Engineer: The target is a carrier domain-containing protein from Alphaproteobacteria, possibly just one domain of it.

Target sequence: MASDKGEAEITAWCVAHLAKGLRRPAEKIDPQAKFTRLGVDSAMAVYLVAELEEWLGRELAPELAFEYPTIATLARHLAGEPD

Starting minibinder, 94 residues: SSDDIREAIRQFKSSIERIFRLILAMLEEEGEEKRELAVEEQDNFVSDVVDLAERLYEAEEEDEGILRRLWKRLLNLVKRFFRKLRKILNDDDD

What is the site like?

Analyst: It is mostly helical. Target A43, M44, V46, Y47, A50, P62 and F66 form a largely nonpolar surface, bordered by acidic D41, E51, E53 and E63. Binder helices 1 and 3 lie against it. Every structure here, and every gain, loss or tie, is computed rather than measured.

Engineer: Taking the starting design as the baseline, evaluate the effect of L75F/K79N on affinity.

Analyst: Predicted affinity decreases. In the baseline, binder L75 rests against target P62, E63 and F66, while binder K79 forms a salt bridge with target E53 and hydrogen-bonds to the L60 backbone. Asparagine probably cannot do both jobs, but the candidate has no reliable placement, and either replacement could be responsible.

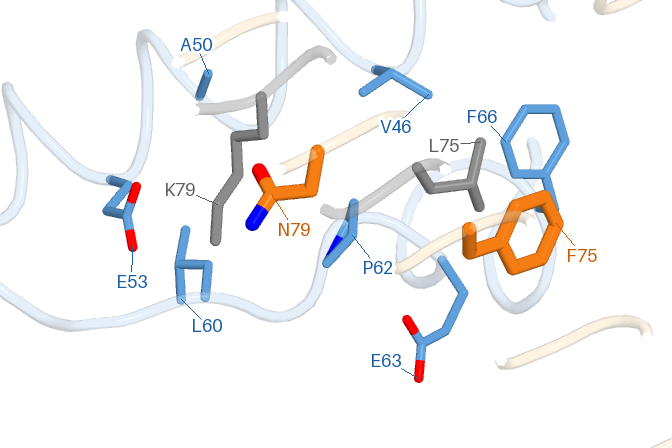
L75F/K79N is shown near target E53, L60, P62 and F66, with old side chains gray, new ones orange and target residues blue. These views use one predicted model apiece and draw its polar contacts as dashes; the discussion ignores those that don't recur across predictions.

Engineer: Should I prioritize I16Q/R86H when choosing which binders to make?

Analyst: No particular reason; predicted binding is unchanged. Binder position 16 only grazes target A43 either way. Binder H86 gives up arginine's salt bridge to target E51 but hydrogen-bonds to E54, which may compensate. The baseline stays.

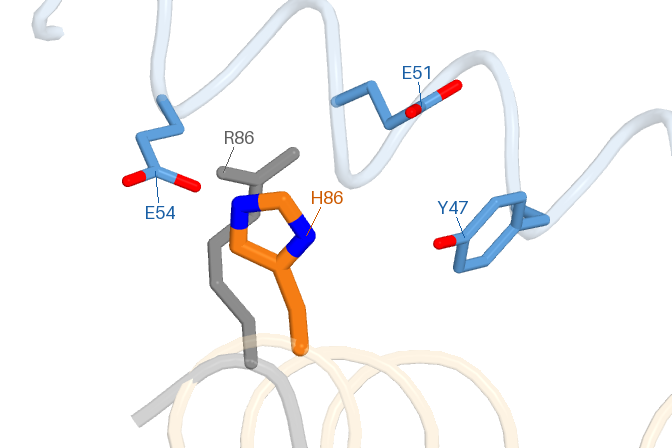
R86H is shown with target Y47, E51 and E54.

Engineer: Would K72A/R83H be a stronger or a weaker candidate?

Analyst: Neither; it is modelled as equivalent and is not kept. Binder A72 loses lysine's salt bridge to target E63. Binder H83 trades a salt bridge with target E53 for a hydrogen bond and packing against A50, E53 and E54. Those bridges may be dispensable, or the effects may cancel.

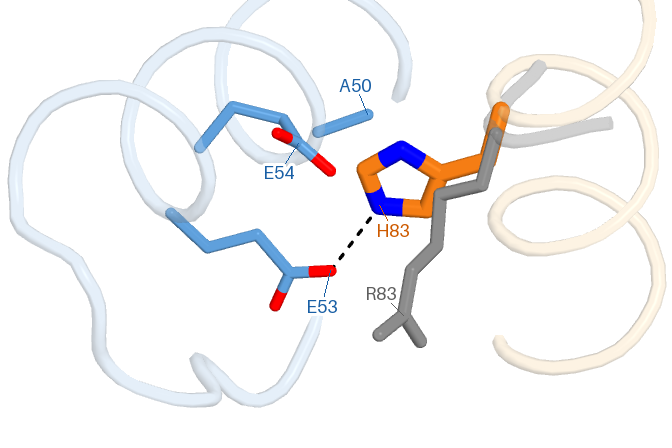
R83H is shown with target A50, E53 and E54.

Engineer: Does K79Y/R86H reduce the binder's affinity?

Analyst: Yes, it reduces predicted affinity, and no dependable bound arrangement emerges. Since R86H is tolerated alongside I16Q, suspicion falls on binder Y79, whose neutral ring cannot reproduce lysine's charge pairing with target E53.

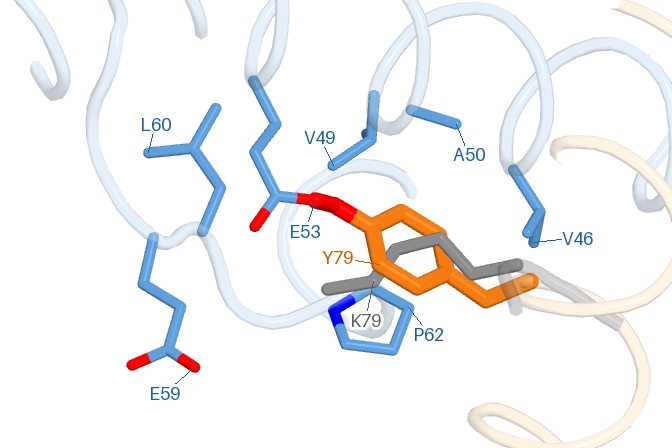
K79Y is shown with target A50, E53, L60 and P62.

Engineer: Evaluate the effect of F12M/L75V.

Analyst: Computed affinity decreases, and the candidate's placement is uncertain. Binder F12 ordinarily leans on target S42 and A43, and binder L75 on the patch around target P62. Both replacements stay nonpolar, so shape or reach may be the problem.

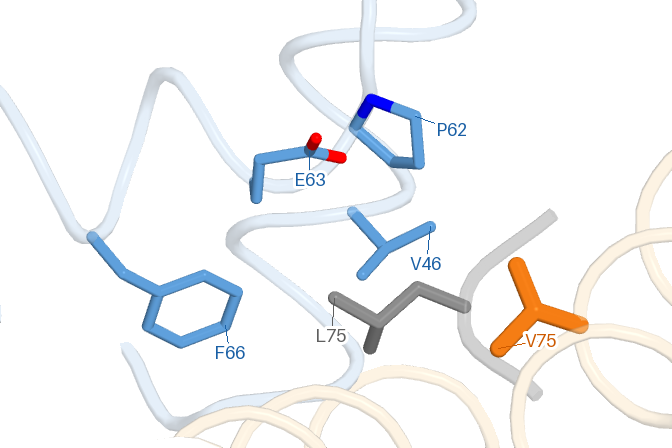
L75V, laid onto the earlier design's pose, is shown with target P62, E63 and F66.

Engineer: Should I prioritize I16V/R83K?

Analyst: Yes; predicted binding rises, and this becomes the baseline. Binder V16 settles against target A43, which isoleucine only brushes. Binder K83 keeps the salt bridge to target E53 and adds packing against A50 and E53. A closer fit may outweigh the loss of binder K72's bridge to target E63, though neither replacement is isolated.

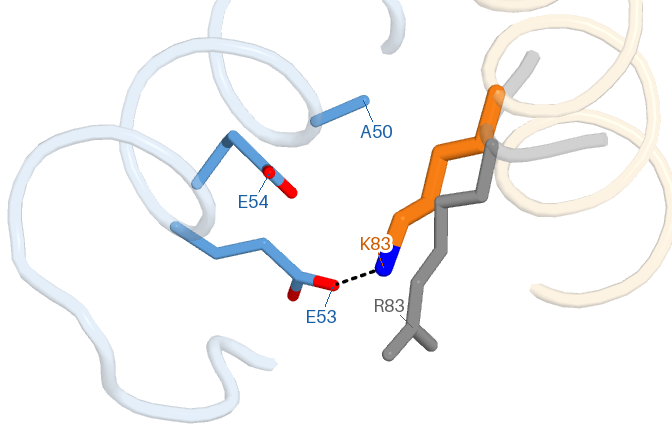
R83K is shown with target A50, E53 and E54.

Engineer: Would F82I/R86N be stronger or weaker?

Analyst: Weaker, by prediction. Binder F82 spans target A43, V46 and Y47, whereas isoleucine reaches only the last two, and binder V16 also loses target A43. Binder N86 gains hydrogen bonds to target Y47 and E51, which apparently do not make up for the reduced nonpolar coverage.

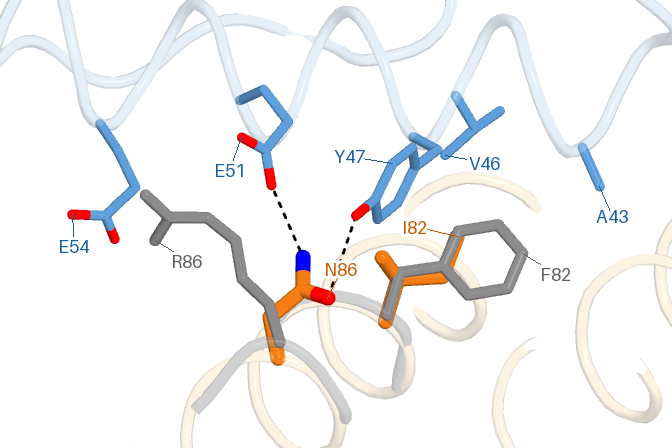
F82I/R86N is shown with target A43, V46, Y47 and E51.

Engineer: Does Q11Y/I19L reduce affinity?

Analyst: Yes, it reduces modelled affinity. Binder Y11 gains packing against target S42, but binder L19 keeps only target A43, where isoleucine also meets M44. Binder V16 and K79 lose packing against target A43 and E53 respectively, suggesting a wider disturbance of the fit.

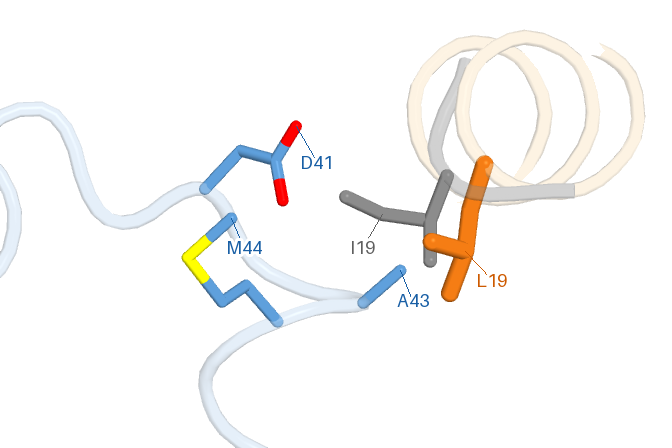
I19L is shown with target D41, A43 and M44.

Engineer: Evaluate the effect of R18N/K72L.

Analyst: Predicted affinity decreases. Binder R18 forms a salt bridge with target D41, which the shorter, neutral asparagine hardly reaches. Binder position 72 still touches target E63, though binder W71 loses target F66. The missing charge pair is a plausible cause, but it is not isolated.

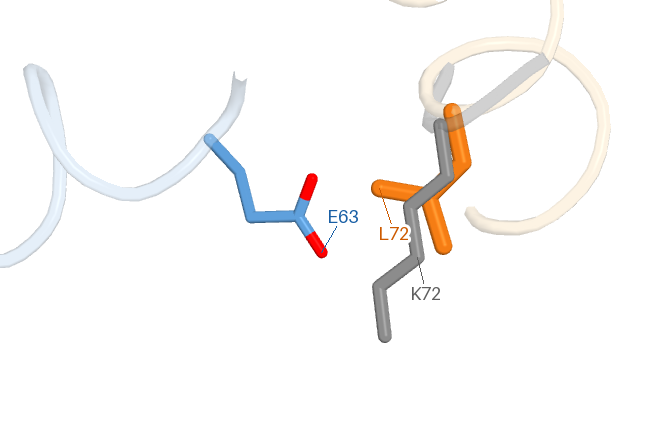
K72L is shown with target E63.

Engineer: Should I prioritize S15R/L75Y?

Analyst: No; predicted binding falls sharply, with no trustworthy placement. The small binder S15 hydrogen-bonds to target D41 and the A43 backbone, where arginine may not fit despite its complementary charge. Tyrosine at binder 75 may likewise crowd target P62 and F66.

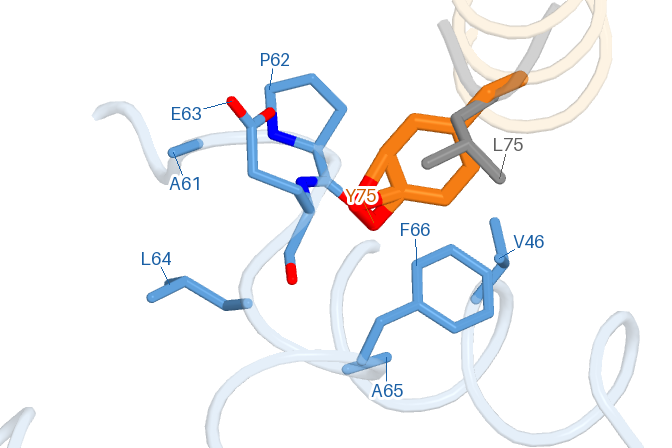
L75Y is shown with target P62, E63 and F66.

Engineer: Would Q11E/L75A be stronger or weaker?

Analyst: Far weaker, the prediction suggests, and its bound position is unresolved. Alanine removes most of the side chain that binder L75 lays against target P62, E63 and F66. Binder Q11 only skims target S42, but glutamate there brings negative charge toward an acidic site, so both replacements could hurt.

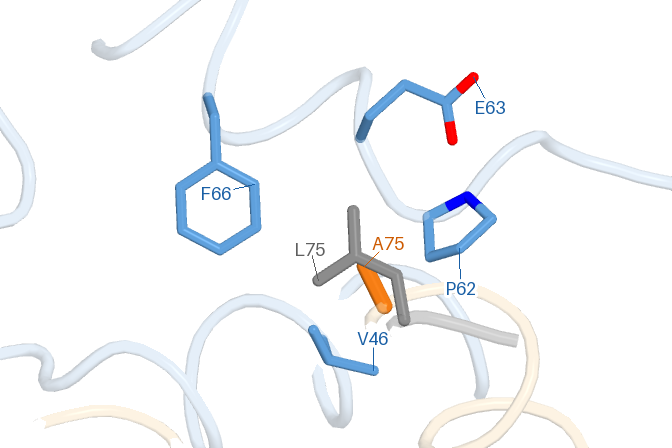
L75A is shown with target V46, P62, E63 and F66.

Engineer: Does F12L/Y57P reduce affinity?

Analyst: No, it raises predicted affinity, and both replacements join the baseline. Binder L12 retains target S42 and A43 but gives up V46, while binder R86 picks up target Y47. Binder position 57 lies in a loop with no persistent target contact before or after. The contacts do not clearly explain the gain.

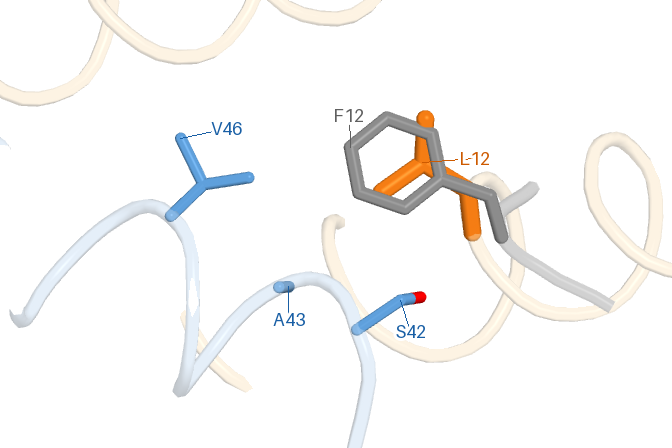
F12L is shown with target S42, A43 and V46.

Engineer: Evaluate the effect of L12F/I23T.

Analyst: Computed affinity decreases greatly. Binder position 12 meets target S42 and A43 either way, while binder T23 loses isoleucine's faint contact with target Y47. Binder S15 loses its hydrogen bond to the target A43 backbone, and binder K79 and K83 stop packing against target E53. Added bulk at 12 or polarity at 23 may shift the helices.

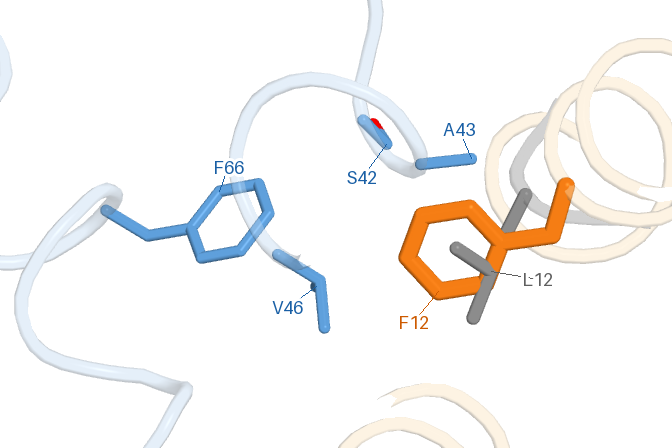
L12F is shown with target S42, A43, V46 and F66.

Engineer: Should I prioritize N76Y/R86K?

Analyst: No particular reason; expected binding is about the same, so the baseline stays. Binder Y76 has less contact with target P62 than asparagine does. Binder K86 keeps packing against target Y47 and E51 and bridging to E54, so the lost salt bridge to E51 may matter little.

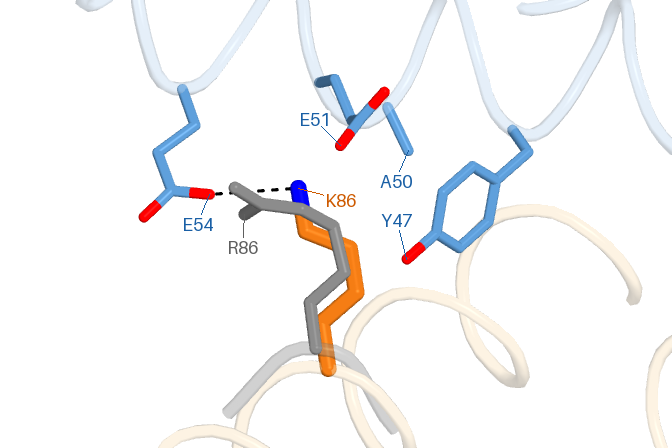
R86K is shown with target Y47, E51 and E54.

Engineer: Would I19L/R86I be stronger or weaker?

Analyst: Stronger, as modelled, and it becomes the baseline. Binder I86 gives up salt bridges to target E51 and E54 and lies against Y47, A50 and E51. Binder L19 keeps target A43 and exchanges M44 for Y47. Nonpolar packing around that tyrosine may outweigh the losses, which include binder S15's hydrogen bond to target D41. Since I19L fares worse alongside Q11Y, it is not necessarily helpful alone.

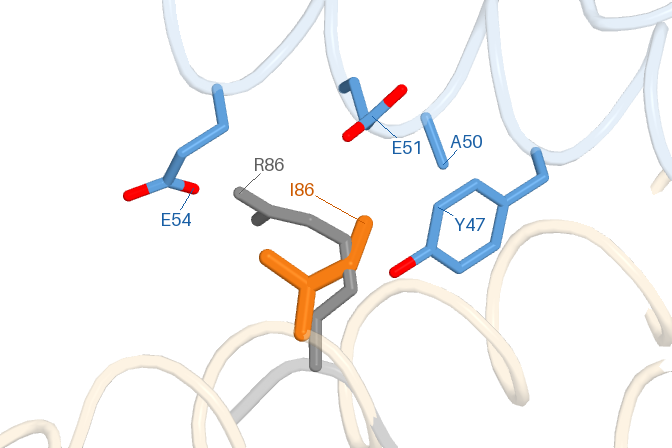
R86I is shown with target Y47, A50, E51 and E54.

Engineer: Does S15T/N76R reduce affinity?

Analyst: Yes, it greatly reduces predicted affinity. Binder T15 still touches target D41 but lacks serine's hydrogen bonds to target S42 and the A43 backbone. Binder position 76 stays against target P62, so threonine's extra methyl group in a tight spot is the likelier explanation.

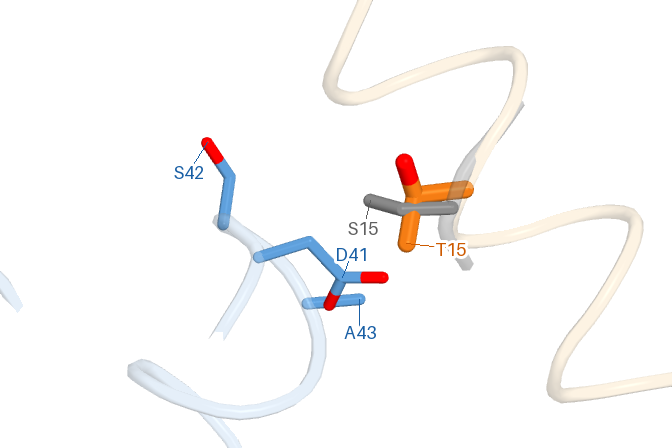
S15T is shown with target D41, S42 and A43.

Engineer: Evaluate the effect of L12A/L89F.

Analyst: Modelled affinity drops steeply. Binder A12 scarcely reaches target S42, and binder F89 loses leucine's light touch on target Y47. Binder S15 and I23 also lose packing against target D41 and Y47 respectively. Helix 1 may sit more loosely, even though binder W71 and K72 gain contact with target E63.

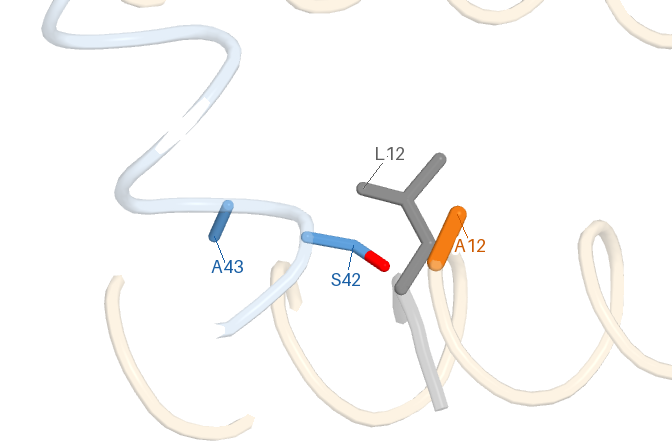
L12A is shown with target S42 and A43.

Engineer: Should I prioritize L75V/F82Q?

Analyst: No; predicted binding falls a long way, and the candidate cannot be placed reliably. Valine shortens binder 75 opposite target P62 and F66, while glutamine at binder 82 puts a polar amide where a ring covers target A43, V46 and Y47. Both plausibly erode nonpolar packing.

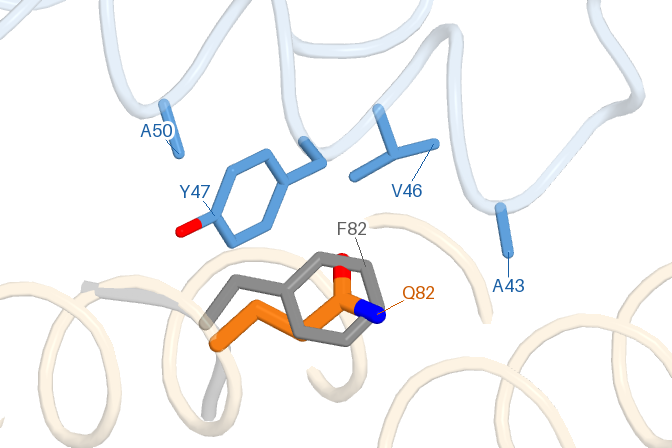
F82Q, laid onto the earlier design's pose, is shown with target A43, V46, Y47 and A50.

Engineer: Which design is best overall?

Analyst: The one carrying F12L/I16V/I19L/Y57P/R83K/R86I. It is predicted to bind far better than the start, with a confidently modelled interface.

Final sequence: SSDDIREAIRQLKSSVERLFRLILAMLEEEGEEKRELAVEEQDNFVSDVVDLAERLPEAEEEDEGILRRLWKRLLNLVKRFFKKLIKILNDDDD

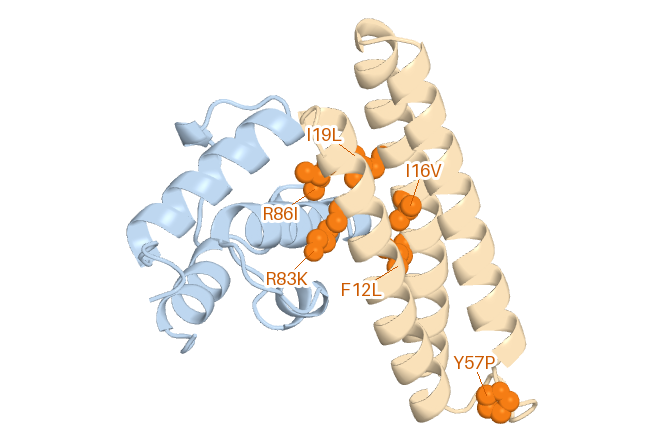
The whole final complex is shown with the target pale blue, the binder pale orange and side chains that differ from the start as orange spheres.

Engineer: What does this target want from a binder?

Analyst: Because replacements come in pairs, individual preferences are inferences. On binder helix 1, the predictions favor a small hydrogen-bonding serine at 15 beside target S42 and A43, and a positive arginine at 18 opposite target D41. Around them, the binder's aliphatic L12, V16, L19 and I23 cover target S42, A43 and Y47.

On binder helix 3, they favor leucine at 75 against target P62 and F66, and phenylalanine at 82 across target A43, V46 and Y47. Lysines at binder 79 and 83 pair with target E53, with the first also reaching the L60 backbone. Binder 86 can be nonpolar beside target Y47 and A50, at least together with binder L19, and a salt bridge from binder 72 appears optional.

The predictions disfavor candidates that enlarge binder S15, make L75 smaller or aromatic, remove the charge of R18 or K79, or lose the F82 ring. They also suggest caution with alanine at binder 12 and a polar side chain at 23.